# Shaping a minibinder against a DUF523 protein

A phenylalanine on a surface loop is the landmark of this site on a DUF523 domain-containing protein from Desulfovibrionaceae. Nearby, short strands and loops offer leucines, a glutamine and several charged side chains to an 82-residue helical minibinder. All structures and outcomes here come from computation, and none from measurement.

Target sequence: MEYVVSACLAGCHCRYDGKTTPDEHVLELVRQGRALPLCPEQLGGLPTPRSPFELLQGCALDRDGNDITPAMLHGVDEAMHLVRLAGCTRAILKSRSPSCGFGIIYDGTFSGIQVAGNGLFADRLHREGVVVESLDASPVD

Starting binder: SRLRAIIDKIDNSGLDYEEFRKEFPRFVPLLRRVAEEHGAMEEYKGYAAQFMAVVEDLSPEGERKMRRIYRKMAAFARRLLQ

Folding the sequences together gives this model.
């Protein structure tokens, strides 16, 4: 497959709040068999819905103070296994997500402040030479 | 409370900077939650900004600044938890 995509952009209800962020272009890529939809957070065994998390000093910390870094690293490892198996060379990922954000993420203080940086999965994809694109989309039920 | 427990751990454990840096980030989301519950988010955001201005500095001066900011944030937390 040419693309890996955030599963919420493909219409899966996998966001931390249980919502989805479908994008018509991403949906069409999946219909054509050109995109592999996945959610690194769910691959790490996190439930839906779940407490949101932000990245702070290399750790994934949820709003309740739990360190979910091991779950997220496992989920990213599983996601990268599938990306390599499918031969994906491009990615379309949900913007600002601590797993999928590319170029801009939240600063880890839960203050609504954005900083330069990459989500854990986006960063791994970029380091392995996958061309990552970021996509804004509004969540819906 | 979990916030009070983390403050007690940091204050009473004599942590070196590596250990302090592992504990202090866990303090941040708990403080944010308490600040929100007490209508004190503007003061919290001020401390969060000070924390973020120095968090990348691993030098001894960075440690001094981080411990100073921790003490301000812990005092703020204690006022809210009275």
């Amino acid at each position: 497959m040419e693309y890996v995509v955030s599963a919420c952009l493909a219409g899966c209800h996998c966001r931390y709040d249980g919502k989805t962020t479908p994008d018509e272009h991403v949906l069409e890529l999946v219909r054509q068999g050109r995109a592999l939809p996945l959610c690194p957070e769910q691959l790490g065994g996190l439930p839906t819905p779940r407490s949101p998390f932000e990245l702070l000093q290399g750790c994934a910390l949820d709003r309740d103070g739990n360190d979910i870094t091991p779950a997220m690293l496992h989920g990213v490892d599983e996601a990268m296994h599938l990306v390599r198996l499918a031969g994906c060379t491009r990615a379309i990922l949900k913007s600002r997500s601590p797993s999928c954000g590319f170029g801009i993420i939240y600063d880890g203080t839960f203050s609504g402040i954005q900083v330069a940086g990459n989500g854990l999965f986006a960063d791994r994809l970029h380091r392995e030479g996958v061309v990552v694109e970021s996509l804004d989309a509004s969540p819906v039920d | 409370s979990r916030l009070r427990a983390i403050i007690d751990k940091i204050d009473n454990s004599g942590l070196d900077y590596e250990e302090f840096r592992k504990e202090f980030p866990r303090f941040v989301p708990l403080l944010r939650r308490v600040a929100e519950e007490h209508g004190a988010m503007e003061e919290y955001k001020g401390y969060a900004a000070q924390f973020m201005a120095v968090v990348e500095d691993l030098s001894p001066e960075g440690e001094r600044k981080m411990r100073r900011i921790y003490r301000k944030m812990a005092a703020f937390a204690r006022r809210l938890l009275q």

The binder's second helix lies across target Leu56, Arg63, Gly65 and Phe110, while its third runs along target Thr109 and Ser111. Each trial makes changes to the best binder so far, called the template, and is compared with it.

## Lys45Asp + Phe51Met

Is this variant predicted to lose affinity for the target? Yes, a great deal. In the template's third helix, Lys45 rests against target Ser111 and Phe51 against target Leu56. The variant cannot be placed reliably, so its contacts are unknown. The charge reversal, the missing ring or both could be responsible.

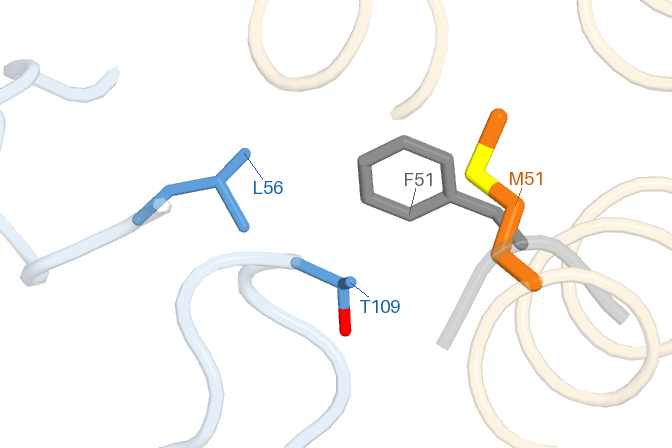
Phe51Met, laid onto the template's pose, near target Leu56 and Thr109, with the old side chain gray, the new one orange and target residues blue. These views use one predicted model apiece and draw its polar contacts as dashes; the text follows the consensus of the predictions, so the two can differ.

## Val54Thr + Val55Tyr

Do these changes make the modelled association less stable? Yes, it weakens. Val54, in the third helix, has no lasting target contact, while Val55, in the following loop, leans on target Gln57. With a polar threonine and a bulky tyrosine there, the binding pose is uncertain and the cause unresolved.

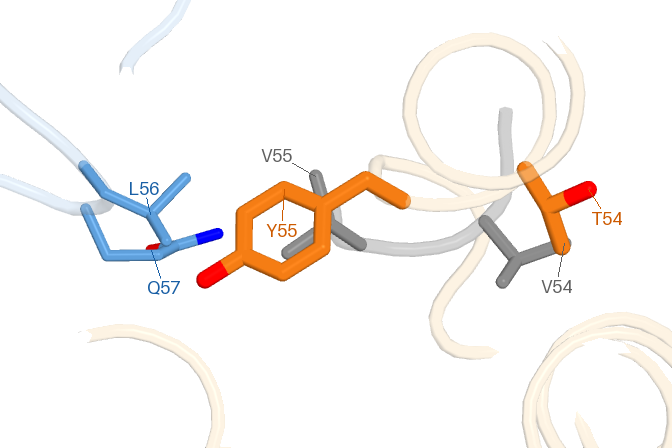
Val54Thr + Val55Tyr beside target Leu56 and Gln57.

## Pro25His + Tyr44His

Is this variant predicted to be better, worse or tied? Far worse. Pro25, in the second helix, grazes target Leu56 and Leu61; Tyr44, in the third, hydrogen-bonds to the backbone of target Thr109. No dependable pose emerges. The shorter histidine may miss that backbone, though either change could matter.

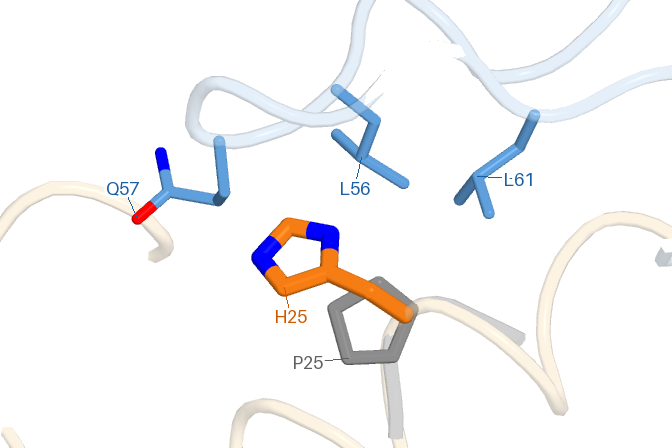
Pro25His, laid onto the template's pose, near target Leu56, Gln57 and Leu61.

## Asp16Ser + Pro29Val

With these changes introduced, is binding predicted to drop? No, it is predicted to rise sharply. Loop position 16 makes no regular target contact either way. In the second helix, Pro29 meets target Arg63, Gly65 and Phe110, whereas Val29 nestles against target Leu61 and Phe110. Binder Pro25 and Glu56 also engage target Gln57, while binder Val28 leaves target Thr109.

Valine plausibly suits this hydrophobic patch and restores a backbone NH to the helix, but the changes are not tested separately. Both enter the template.

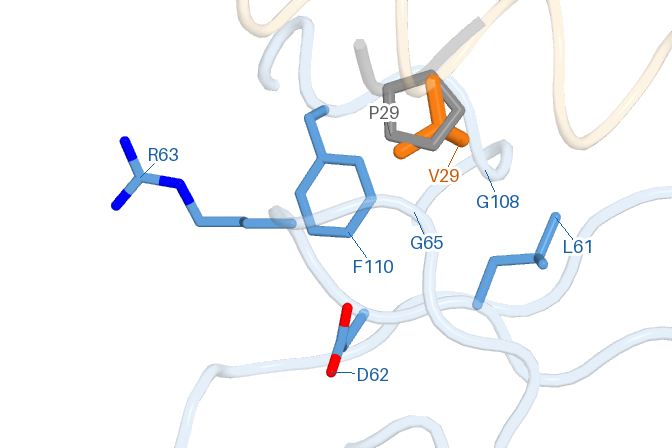
Pro29Val among target Leu61, Asp62, Arg63, Gly65, Gly108 and Phe110.

## Leu30Arg + Tyr44Gln

Does predicted binding get worse or better here? Much worse, most likely. Leu30, in the second helix, brushes target Asp64 and Gly65, and Tyr44 both hydrogen-bonds to and lies against target Thr109. The variant's position is too uncertain to read. Arginine might pair with the aspartate, but any benefit is hidden in a variant that also lacks the tyrosine ring.

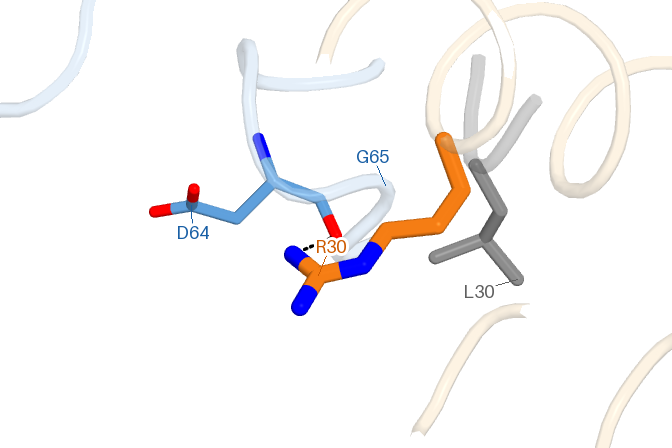
Leu30Arg near target Asp64 and Gly65.

## Val28Asn + Arg33Lys

Does this variant lose affinity in the prediction? Yes, heavily. In the second helix, Asn28 trades valine's contact with target Leu56 for a hydrogen bond to the backbone of target Gly108. Lys33 forms a salt bridge with target Asp64, which arginine only skims. Binder Arg32 and Phe51 gain contacts with target Thr109, but binder Tyr44 loses its bond there and binder Met52 leaves target Leu56. The new polar contacts apparently cannot replace what is disturbed.

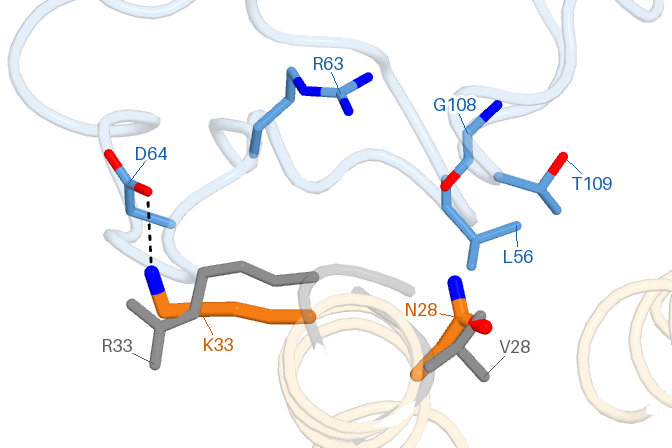
Val28Asn + Arg33Lys with target Leu56, Arg63, Asp64, Gly108 and Thr109.

## Pro25Tyr + Ala49Lys

Is the association predicted to become less stable? No, stability is about the same. Tyr25 keeps proline's contacts with target Leu56 and Gln57 and extends to target Cys59. Position 49, in the third helix, stays off the interface. Binder Arg26 gains a hydrogen bond to the backbone of target Gly65, while binder Arg21, Lys45 and Met52 lose contacts. Gains and losses may cancel, and the template stands.

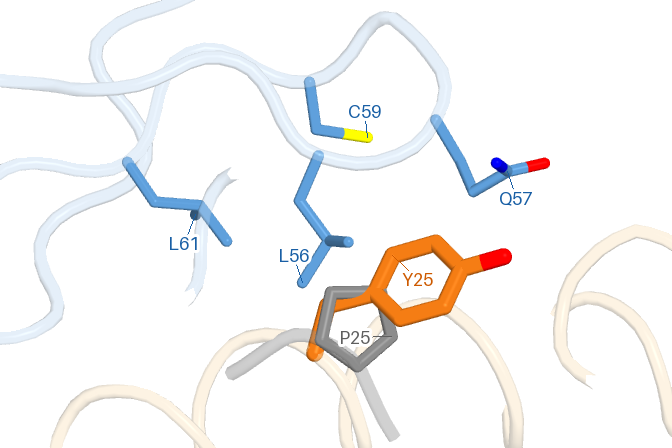
Pro25Tyr beside target Leu56, Gln57, Cys59 and Leu61.

## Pro25Lys + Glu36Met

Better, worse or a tie, as predicted? Worse, by a wide margin. Lys25 still contacts target Leu56 and Gln57, adding a hydrogen bond to the latter's backbone. Position 36, in the second helix, has no stable contact before or after. Binder Arg21 loses its bond to target Gln57, and binder Met52 leaves target Asp107. A positive charge may be unwelcome beside the leucine, though removing the glutamate could also cost something.

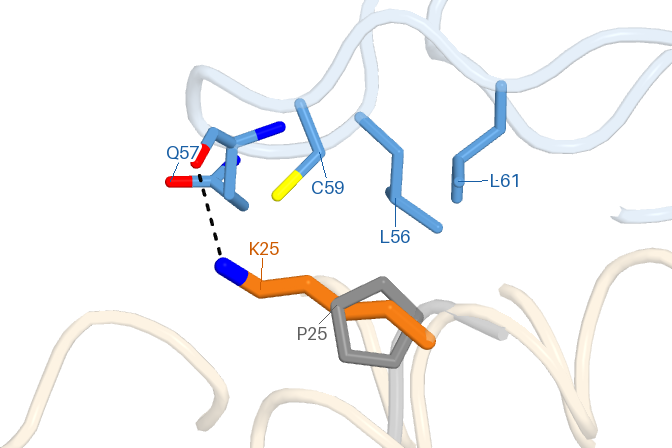
Pro25Lys beside target Leu56, Gln57, Cys59 and Leu61.

## Pro25Arg + Val55Phe

Suppose both changes are made: is binding expected to drop? Yes, steeply. Arg25 lies against target Leu56 and Cys59 and bonds to the backbone of target Gln57. Phe55 retains valine's contact with that glutamine, but binder Arg21 and Glu56 lose their hydrogen bonds to it. As with lysine, a backbone bond may not repay placing charge on a partly hydrophobic patch, although the phenylalanine's share is unknown.

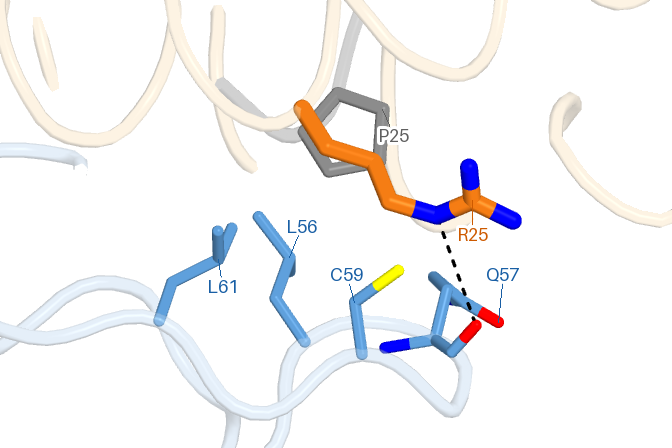
Pro25Arg beside target Leu56, Gln57, Cys59 and Leu61.

## Phe51Val + Glu56Gln

Which way does predicted binding move with this pair? Most likely neither way. The smaller Val51 loses phenylalanine's contact with target Leu56, and binder Gln56, in a loop, loses glutamate's hydrogen bond to target Gln57. Both contacts seem dispensable here, which casts suspicion on Lys45Asp in the first trial. The template is unchanged.

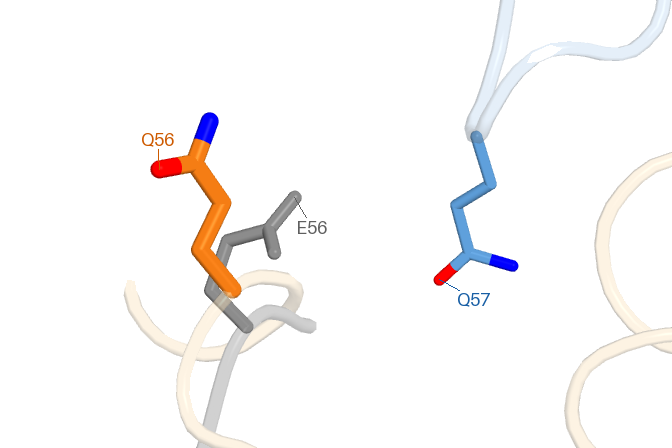
Glu56Gln near target Gln57.

## Leu30Gln + Ala48Val

Is a loss of affinity predicted for this variant? Yes, a large one. Gln30 touches target Asp64 and Gly65 as lightly as leucine does. Val48, in the third helix, keeps alanine's contact with target Thr109, but binder Met52 loses both that threonine and target Asp107. The branched side chain may hold the helix away, or the polar glutamine may be a poor substitute for leucine.

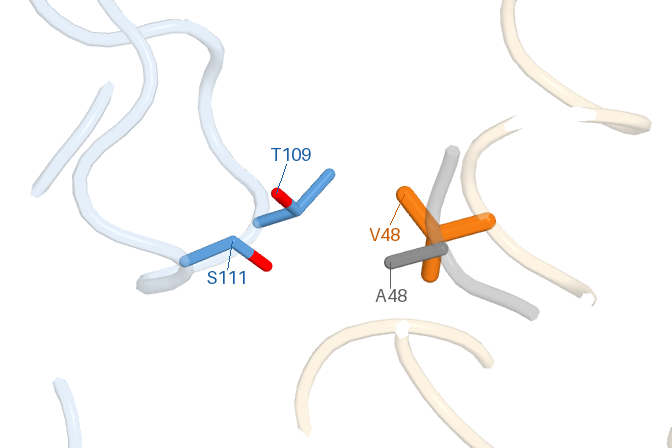
Ala48Val beside target Thr109 and Ser111.

## Arg26Ile + Tyr44His

Do these changes destabilize the computed complex? Yes, severely. Position 26, in the second helix, only skirts target Leu61 and Gly65 with either side chain. His44 gives up tyrosine's hydrogen bond and close contact with target Thr109, merely grazing it and target Ser111. Binder Pro25 and Met52 also lose contacts. Histidine's shorter reach is a likely explanation, though it is not isolated.

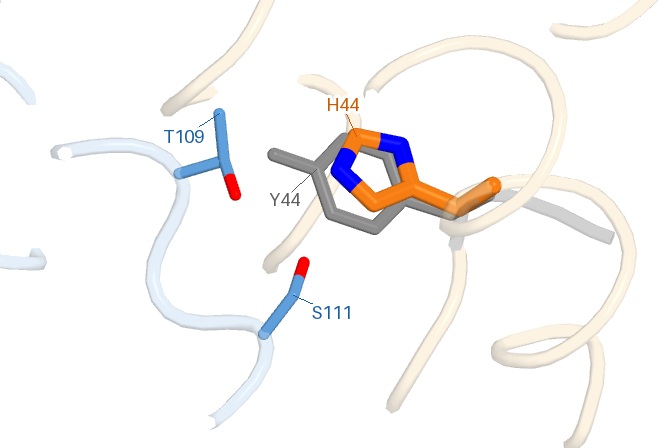
Tyr44His near target Thr109 and Ser111.

## Tyr44Thr + Ala48Asn

Would the prediction call this better, worse or a tie? Far worse. Thr44 loses tyrosine's hold on target Thr109 entirely. Asn48 keeps alanine's contact there and hydrogen-bonds to target Ser111, yet binder Lys45 leaves that serine and binder Met52 leaves target Asp107 and Thr109. Both enlargements at position 48 coincide with this methionine's retreat, suggesting that space is tight.

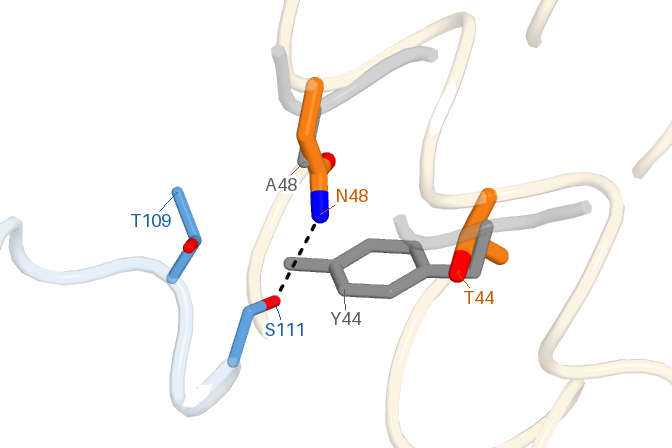
Tyr44Thr + Ala48Asn near target Thr109 and Ser111.

## Arg32Gln + Val55Tyr

Assuming these changes, is binding predicted to fall? No, it is predicted to stay level. Arg32, in the second helix, rests on target Phe110 close to the like-charged target Arg63. Gln32 keeps the ring contact and replaces the repulsion with a hydrogen bond. Tyr55 adds target Leu56 to its contact with Gln57, while binder Pro25 slips off that glutamine. The apparently improved contacts bring no net gain, and the template remains.

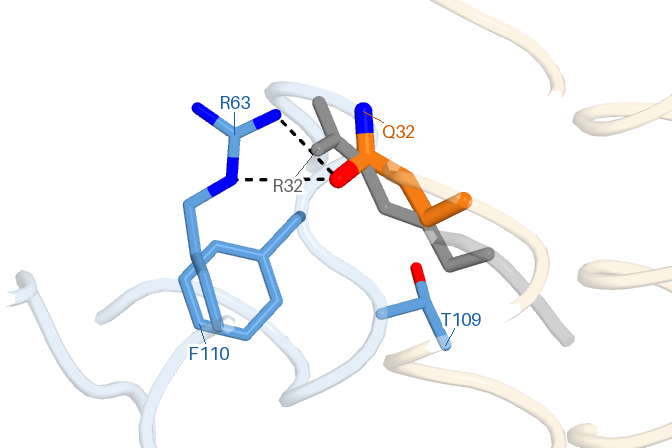
Arg32Gln with target Arg63, Thr109 and Phe110.

## Arg2Tyr + Lys45Thr

Is binding expected to worsen or improve? To worsen considerably. Arg2, in the first helix, hydrogen-bonds to the backbone of target Asp64, whereas Tyr2 finds no lasting partner. Thr45 only brushes target Ser111, which lysine lies against. Binder Arg26 and Val28 gain contacts, apparently without compensating. Long, positive side chains may suit these positions, each near an aspartate-bearing target loop.

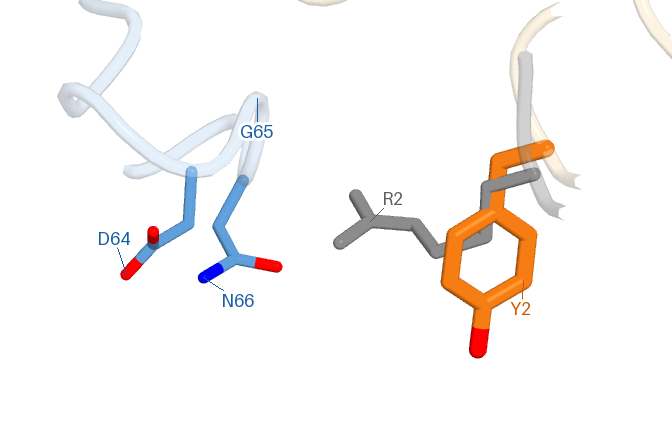
Arg2Tyr near target Asp64, Gly65 and Asn66.

## Met41Trp + Val55Lys

Does the modelled affinity suffer with this variant? Yes, greatly. In the third helix, Trp41 exchanges methionine's faint contact with target Phe110 for contact with target Ser111. Lys55 lies against target Leu56 and uses its backbone to bond to target Gln57, the residue valine leans on. Binder Arg21 and Glu56 lose their bonds to that glutamine. Charge beside the leucine or the tryptophan's bulk could be the problem.

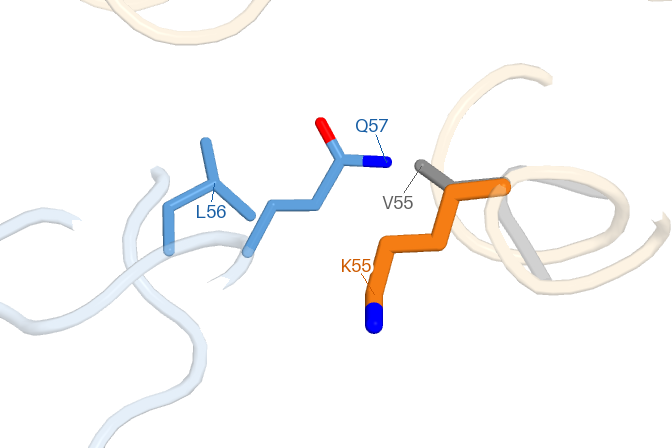
Val55Lys beside target Leu56 and Gln57.

## Arg32Asp + Arg33Lys

Is the predicted association any less stable? No, it is about the same. Asp32 turns the repulsion from target Arg63 into a salt bridge while staying on target Phe110, and Lys33 again pairs with target Asp64. Surface salt bridges often gain little because their charges must shed water, which may apply here. Lys33 appears tolerable, pointing to Val28Asn in the earlier loss. Neither change is kept.

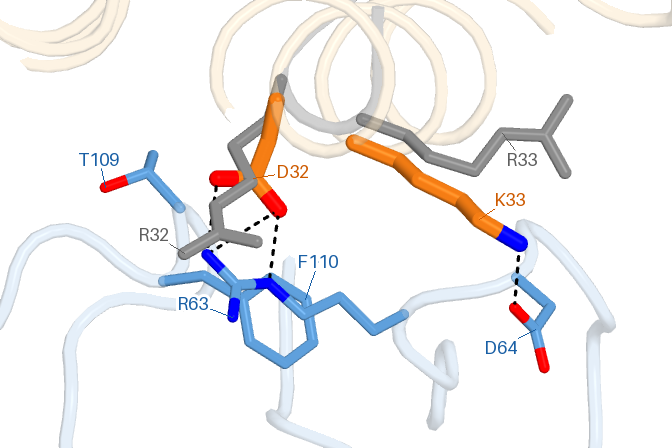
Arg32Asp + Arg33Lys with target Arg63, Asp64, Thr109 and Phe110.

## Asp11Glu + Pro25Tyr

Is the predicted verdict better, worse or a tie? Better. Position 11, in the first helix, has no regular target contact in either form. Tyr25 covers target Leu56 and Gln57, as proline does. Binder Arg26 gains a bond to the backbone of target Gly65, while binder Arg21 and Glu56 lose theirs to target Gln57.

A broad, uncharged ring may suit this patch, and glutamate generally favors helices more than aspartate does. Since Pro25Tyr only ties alongside Ala49Lys, the partner change seems to matter, and the contacts do not settle how. Both changes are kept.

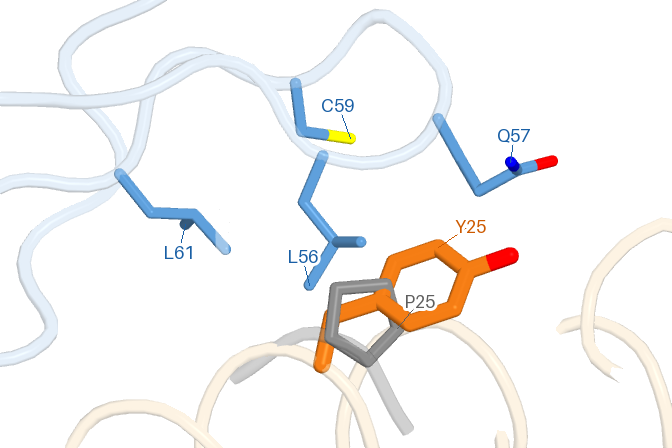
Pro25Tyr beside target Leu56, Gln57, Cys59 and Leu61.

## What this target wants from a binder

The best design carries Asp11Glu + Asp16Ser + Pro25Tyr + Pro29Val. It is predicted to bind far better than the starting binder, with a confidently modelled interface.

Final binder: SRLRAIIDKIENSGLSYEEFRKEFYRFVVLLRRVAEEHGAMEEYKGYAAQFMAVVEDLSPEGERKMRRIYRKMAAFARRLLQ

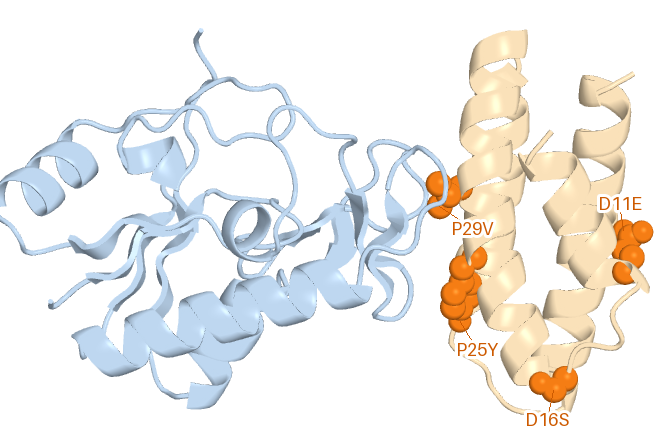
The final complex, with the target pale blue, the binder pale orange and side chains that differ from the start as orange spheres.

With the caveat that changes are only tested in pairs, the predictions favor hydrophobic coverage by the second helix: valine at binder position 29 against target Leu61 and Phe110, tyrosine at 25 over target Leu56 and Gln57, and retention of Val28 and Leu30. Along the third helix, they favor Tyr44 reaching the backbone of target Thr109, a small Ala48 that leaves Met52 in contact, and a long Lys45 against target Ser111. They also favor keeping binder Arg2, which bonds to target Asp64 and Asn66 in the final model.

Binder positions 32 and 33 appear flexible, with no net reward for better charge pairing. The predictions argue against shortening Tyr44, enlarging Ala48 or placing positive charge beside target Leu56, and against giving up hydrophobic contact for an extra hydrogen bond.